# A nanobody against the bacterial toxin RelE

The starting design is a nanobody that rests its second complementarity-determining region (CDR2) and nearby framework against helices and a strand of its target, the bacterial toxin RelE. All structures and binding effects described here are computed predictions, not experimental results.

Target sequence: MRHCRMIKFMKTKPITVVETSVFTRRADKILGEEGRKAVIDFLANNPLAGDEIPETGGVRKVRISARGKGKSGGARVIYYYLDDDMPLFALLIYGKDEQDDMTAEQKKIVSKLAASIKGSHRRRKVK

Starting nanobody: QVQLQESGGGLVQPGGSLRLSCAASGTIFSPKQGGWYRQAPGKERELVASILTGGIAYYAESVEGRFTISRDNVKNTLYLQMNSLKPEDTAMYYCRDGDRRSWGQGTQVTVSS

Predicted complex (target, then binder):
């Protein structure tokens, strides 16, 4: 009977997350393997949590805090998310104590990656 | 059957504190993630805080430094400590288990003078 009345959960369908090799290596170093996997699961469940970075074509940044346990910093996760019809791409991560923002070179690189990803997705959808 | 039960809401003055609790009946919370969401009248539900493994957490910018998410694995309870409360924190607060896609009934937090 319950469903005869649809209750609309705010459920997203499962999102595949693709990591760049640089993200995987850096996330393991900054957060450890368990921390990396937890961040990946977080992004899959909350793809819009990060703010879009101006002039990057849809690249987002989300802040992750670490407190207590001998860790006093946090991390910034750079990712690309367009919609649920394609993977979320975890592009880059850096520690709060390393950088406040991406360098101009990093911004250029992630923008090119985002454009390439978007271009490939459009070609598949047209077919 | 799992139900999430939020509690600890209430009416407080600006600058006050509240501690929200979320308990799961019948099963243990996911060891990986849990989160607190809120919905103010006329607004979309938003993620406020999420606890990840290894002392890692996410906080919305509007609450960072004021709110602290935590978990007690013995009591199987997720907490949100809310300090320095502001009128804009007024909302219905909901908890969510990261491995499940259901919502509790919520607990009302009202901050007004």
């Amino acid at each position: 009977m319950r469903h005869c009345r649809m209750i609309k959960f705010m459920k997203t369908k499962p999102i595949t997350v693709v990591e760049t090799s640089v993200f995987t290596r850096r996330a393991d170093k900054i957060l450890g393997e368990e921390g990396r996997k937890a961040v990946i699961d977080f992004l899959a469940n909350n793809p819009l949590a990060g703010d879009e970075i101006p002039e990057t074509g849809g690249v987002r940044k989300v802040r992750i805090s670490a407190r207590g346990k001998g860790k006093s910093g946090g991390a910034r996760v750079i990712y690309y998310y367009l919609d649920d019809d394609m993977p979320l791409f975890a592009l880059l991560i850096y520690g709060k104590d390393e950088q406040d923002d991406m360098t101009a070179e990093q911004k250029k690189i992630v923008s090119k990656l985002a454009a390439s990803i978007k271009g490939s997705h459009r070609r598949r959808k047209v077919k | 059957q799992v139900q999430l039960q939020e509690s600890g809401g209430g009416l407080v003055q600006p600058g006050g504190s509240l501690r929200l609790s979320c308990a799961a009946s019948g099963t243990i919370f996911s060891p990986k993630q849990g989160g607190w969401y809120r919905q103010a009248p006329g607004k979309e539900r938003e993620l406020v805080a999420s606890i990840l493994t290894g002392g890692i957490a996410y906080y919305a910018e509007s609450v960072e430094g004021r709110f602290t998410i935590s978990r007690d694995n013995v009591k199987n309870t997720l907490y949100l400590q809310m300090n320095s409360l502001k009128p804009e924190d007024t909302a219905m607060y909901y908890c969510r288990d990261g491995d499940r896609r259901s919502w509790g009934q919520g607990t009302q937090v009202t901050v007004s003078s």

Numbering runs sequentially along each chain and follows no antibody scheme. The binder's Leu47, Ser50, Leu52 and Tyr58 gather around target Phe42, on a helix. Binder Ile56 lies against target Leu31, Gly35 and Ile64, while binder Ala57 pairs its backbone with that of target Ser65. In the binder's framework, Glu61 and Glu64 form salt bridges with target Arg63, and in its CDR3, Arg101 hydrogen-bonds to target Asn45.

Each trial makes one substitution in the template, meaning the best design so far, and is judged against it.

## The end of CDR3

Trial 1 changes binder serine 102 to valine, and the predicted effect is neutral. Neither residue keeps a steady contact with RelE, so the added hydrophobic surface has no evident partner. The template keeps serine.

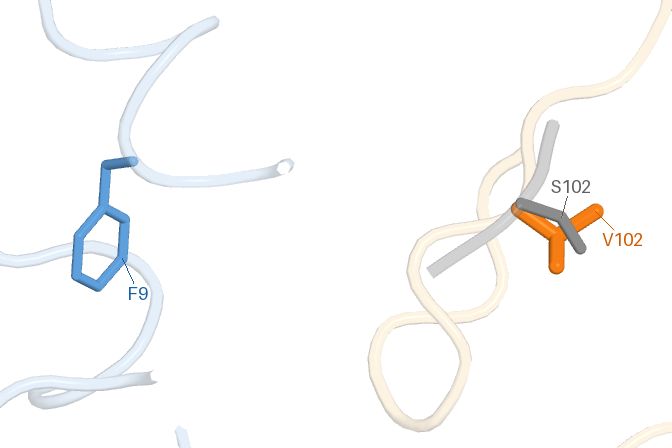
Serine 102 to valine near target Phe9, with the old side chain gray, the new one orange and target residues blue, as in all close-ups. Dashes in these pictures mark polar contacts in a single prediction; the text follows the consensus of the predictions, so the two can differ.

## CDR2 along the target's strand and helix

Trial 2, binder tyrosine 59 to leucine, also has a neutral predicted effect. The ring lies against target Ser65, whereas leucine makes no lasting contact. The backbone of binder Ala57 gains a hydrogen bond to Ser65, which may offset the loss. Tyrosine stays.

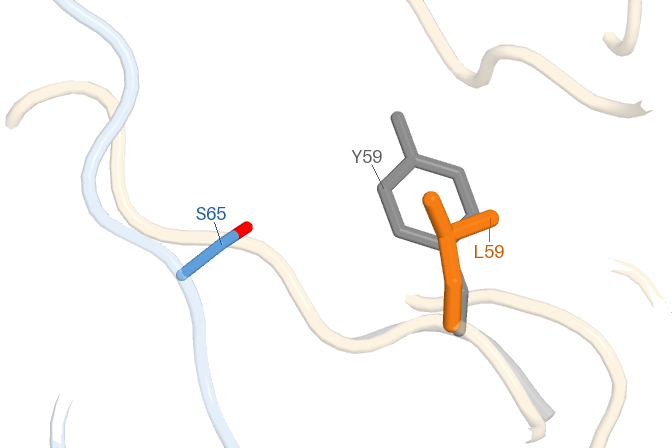
Tyrosine 59 to leucine, shown with target Ser65.

In trial 3, binder glycine 55 to arginine, the predicted effect is positive. Glycine only grazes target Ser65, Ala66 and Arg67. Arginine rests against Arg67 and forms a backbone-to-backbone hydrogen bond with it. Two arginines offer no charge attraction, so a likelier explanation is that replacing flexible glycine steadies the backbone and extends its pairing with the target strand. Arg55 enters the template.

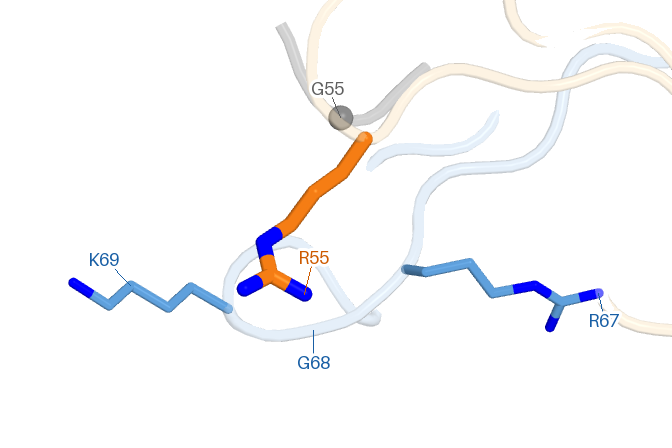
Glycine 55 to arginine beside target Arg67, Gly68 and Lys69.

Trial 4 changes binder alanine 57 to threonine, with a positive predicted effect. Both residues make the same backbone hydrogen bond with target Ser65, so the contacts do not explain the gain. Threonine branches at its beta carbon and tends to favor an extended backbone, which may suit a residue paired with a strand. The template now carries Arg55 and Thr57.

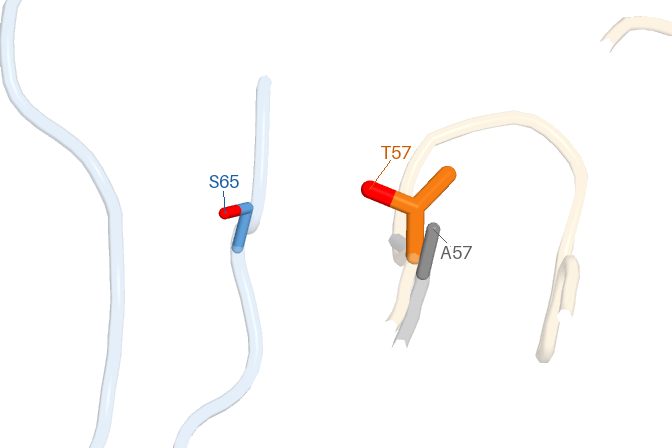
Alanine 57 to threonine beside target Ser65.

For trial 5, binder serine 50 to arginine, the predicted effect is strongly negative. Arginine still touches target Phe42, as serine does, but the nanobody shifts. Binder Gln33 loses its hydrogen bond to the backbone of target Ala38, and target Asn46 loses both a hydrogen bond from binder Tyr37 and its contact with binder Leu47. A long, charged side chain probably cannot fit here without displacing its neighbors. Serine is retained.

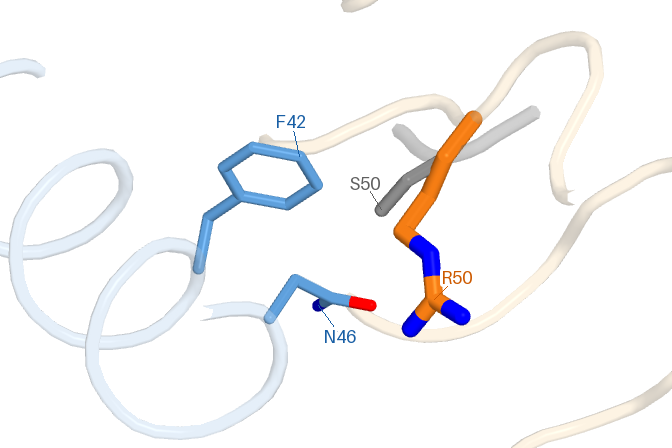
Serine 50 to arginine with target Phe42 and Asn46.

## CDR3 beside the interface

Trial 6 takes binder arginine 101 to asparagine and is neutral in the prediction. The starting design's hydrogen bond to target Asn45 is no longer steady in this template, so removing arginine gives up little. Asparagine only brushes target Thr12 and is not adopted.

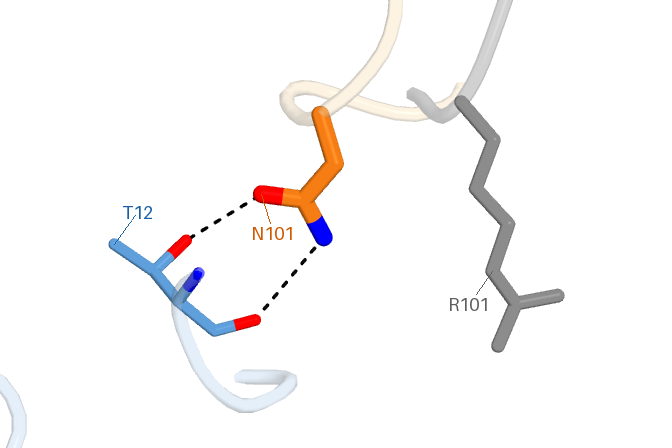
Arginine 101 to asparagine near target Thr12, with the old binder overlaid on the new pose.

Changing binder arginine 100 to leucine in trial 7 has essentially no predicted effect. A charged side chain becomes a hydrophobic one, but neither engages RelE consistently. The template is unchanged.

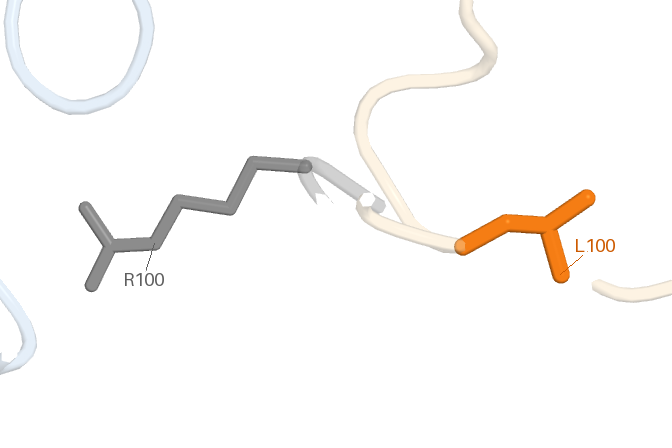
Arginine 100 to leucine, with the old binder overlaid on the new pose and no target residue near enough to draw.

Trial 8 changes binder arginine 100 to methionine, and again the predicted effect is neutral. Methionine, like arginine, finds no steady partner. The nanobody moves and its Arg55 stops resting against target Arg67, which suggests that this particular packing is dispensable. Arg100 stays.

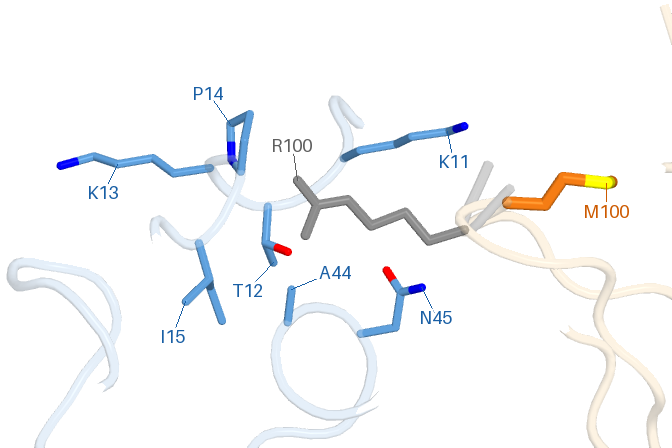
Arginine 100 to methionine, with target Lys11 through Ile15, Ala44 and Asn45.

In trial 9, binder glycine 98 to serine, the predicted effect is negligible. Both residues make only glancing contact with target Asn45, and the new hydroxyl gains no hydrogen bond to RelE. The template keeps glycine.

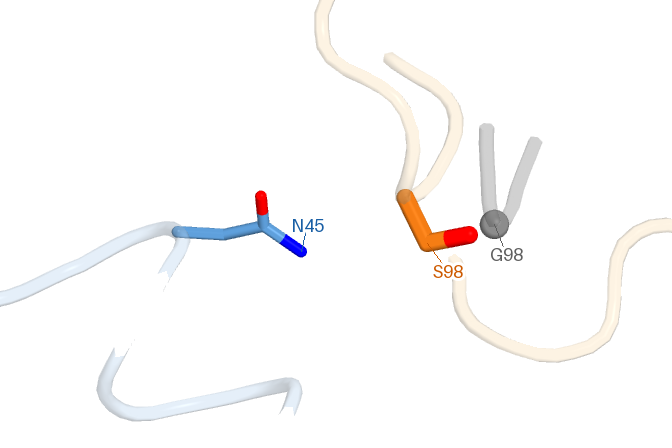
Glycine 98 to serine near target Asn45.

## The hydrophobic face and its surroundings

Trial 10, binder isoleucine 56 to tyrosine, gives a neutral predicted effect. The ring preserves this CDR2 position's contacts with target Leu31, Ile64 and Ala66 but drops Gly35. Elsewhere, binder Leu52 reaches target Ile64 and binder Tyr58 hydrogen-bonds to the backbone of target Ala49, while binder Arg55 loses its packing against target Arg67. The site seems to accommodate a larger residue by trading contacts. Isoleucine remains.

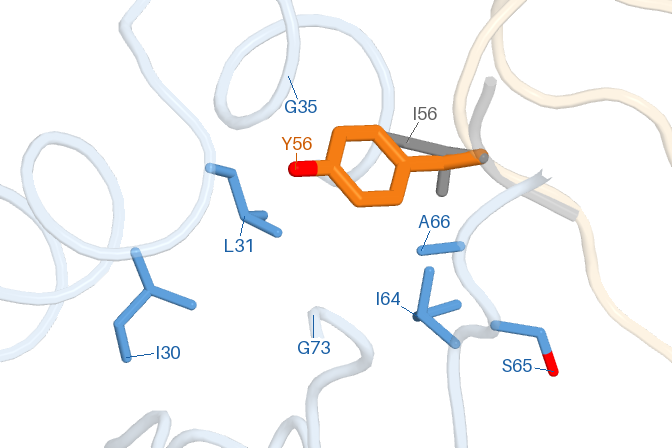
Isoleucine 56 to tyrosine among target residues including Leu31, Gly35, Ile64 and Ala66.

Trial 11 changes binder tyrosine 58 to methionine, and the predicted effect is large and negative. Tyrosine spans three parts of the target: Phe42 on the helix, Ala49 in a loop and Val62 on the strand. Methionine keeps Phe42 and reaches Ile64 but gives up the other two. Binder Leu47 also leaves target Asn46, and binder Thr53 moves from target Ala38 to Glu34. A thin, flexible side chain apparently cannot replace the broad, rigid ring, even though it is hydrophobic. Tyr58 is kept.

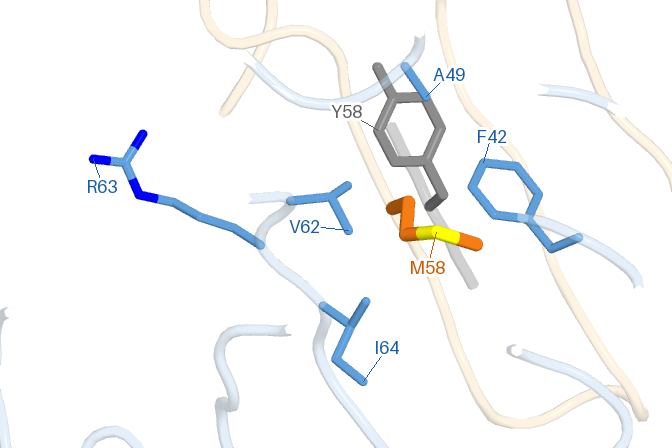
Tyrosine 58 to methionine with target Phe42, Ala49, Val62, Arg63 and Ile64.

With binder arginine 100 to glutamate in trial 12, the predicted effect is neutral. Neither side chain holds a contact with RelE. Positive, negative and hydrophobic residues all fare alike at this CDR3 position, as expected if it lies outside the binding surface. The template retains arginine.

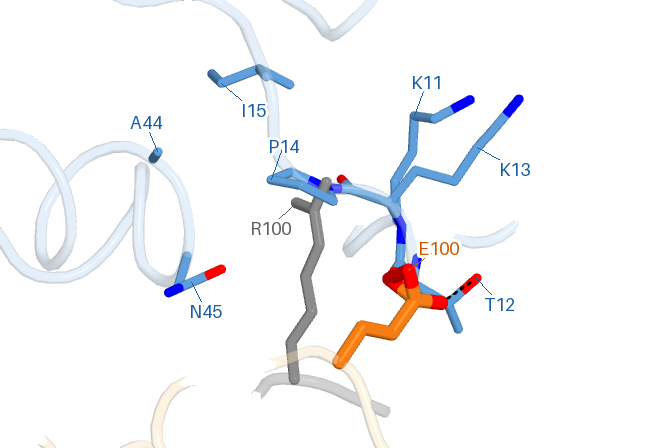
Arginine 100 to glutamate, with target Lys11 through Ile15, Ala44 and Asn45.

Trial 13 takes binder leucine 52 to tyrosine, with a strongly negative predicted effect. In CDR2, leucine nestles against target Ala38, Val39 and Phe42, a nonpolar patch on the helix. Tyrosine instead lies against target Asp41, and the nanobody is displaced. Target Ala38 gains a contact with binder Ile56 but loses its contact with binder Thr53 and its backbone hydrogen bond with binder Gln33. The ring is probably too bulky for the space that leucine fills, and Leu52 stays.

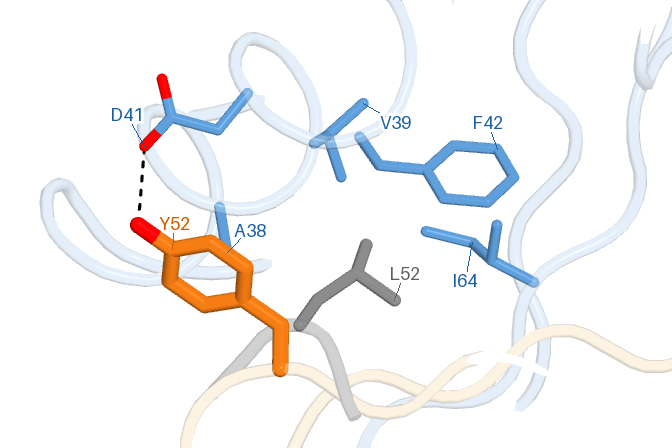
Leucine 52 to tyrosine with target Ala38, Val39, Asp41, Phe42 and Ile64.

## The strand pairing and the base of CDR3

In trial 14, binder threonine 57 to valine, the predicted effect is neutral. Valine keeps the backbone hydrogen bond with target Ser65 and adds packing against Ser65 and Arg67, without a clear benefit. It resembles threonine in shape but lacks the hydroxyl, which supports the inference that beta branching accounts for threonine's advantage over alanine. Thr57 remains in the template.

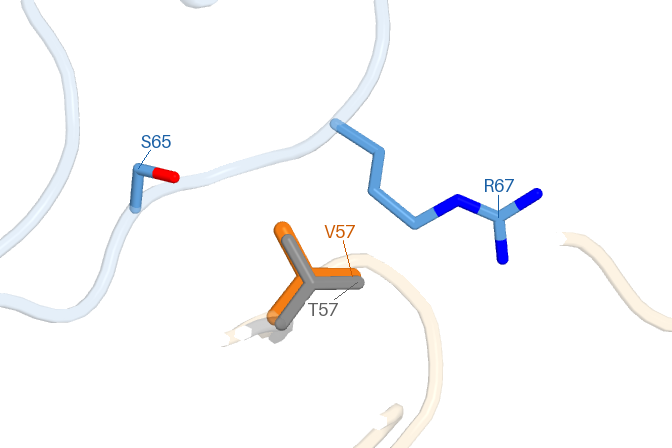
Threonine 57 to valine beside target Ser65 and Arg67.

Trial 15 changes binder glycine 98 to lysine, with no appreciable predicted effect. Where glycine merely skims target Asn45, lysine lies against target Asp41 and forms a salt bridge with it, and the nanobody shifts. The attraction may be canceled by the cost of ordering a long side chain and stripping water from two charges. Lysine is not carried forward.

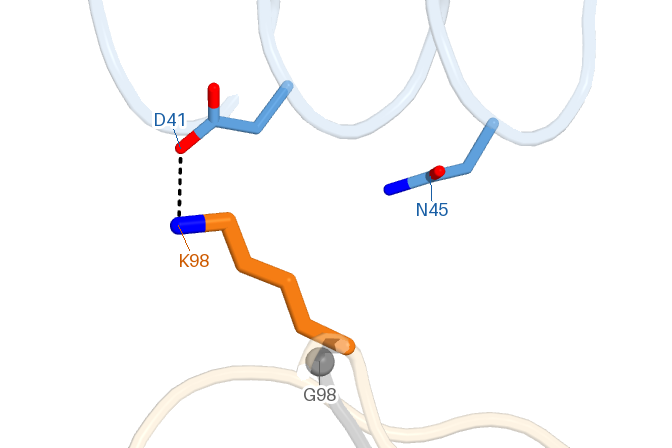
Glycine 98 to lysine with target Asp41 and Asn45.

Trial 16, binder arginine 96 to lysine, has a neutral predicted effect. The substitution preserves the positive charge, and neither residue has a persistent partner on RelE. The template stands.

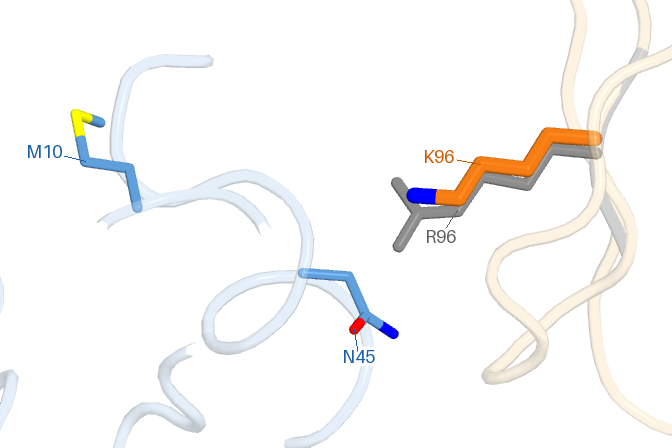
Arginine 96 to lysine, shown with target Met10 and Asn45.

## The interface as a whole

The best design carries two substitutions, glycine 55 to arginine and alanine 57 to threonine. Relative to the start, their combined predicted effect is strongly positive, and the interface is modelled with confidence.

Final nanobody: QVQLQESGGGLVQPGGSLRLSCAASGTIFSPKQGGWYRQAPGKERELVASILTGRITYYAESVEGRFTISRDNVKNTLYLQMNSLKPEDTAMYYCRDGDRRSWGQGTQVTVSS

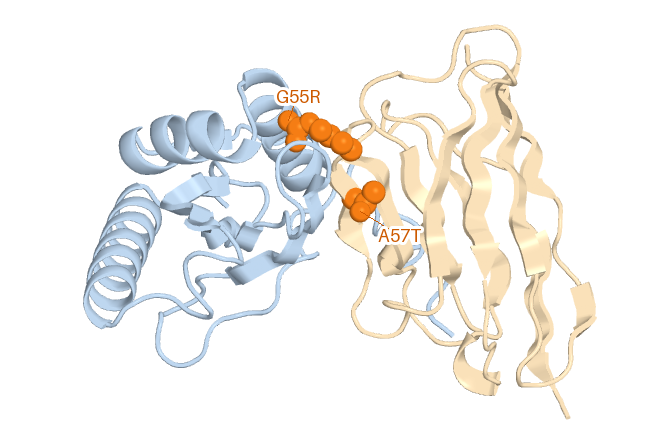
The final complex, with RelE pale blue, the nanobody pale orange and the changed side chains, Arg55 and Thr57, as orange spheres.

Against RelE's helix, the predictions favor a close fit around target Phe42: a small residue like serine at binder position 50, an aliphatic leucine at 52 and a broad aromatic ring at 58. Binder Gln33, Tyr37 and Leu47 add contacts around this core, although no trial tests them directly.

Along the target strand, they favor backbone pairing with Ser65 and Arg67, with arginine preferred to glycine at binder position 55 and a beta-branched threonine or valine at 57. Between them, position 56 accepts either isoleucine or tyrosine to cover target Leu31, Ile64 and Ala66.

The CDR3 substitutions tried offer no predicted gain, even with a new salt bridge. The changes to avoid are those that disturb the fit around target Phe42: a long, charged side chain at binder position 50, a bulky ring at 52, or a flexible chain in place of the ring at 58.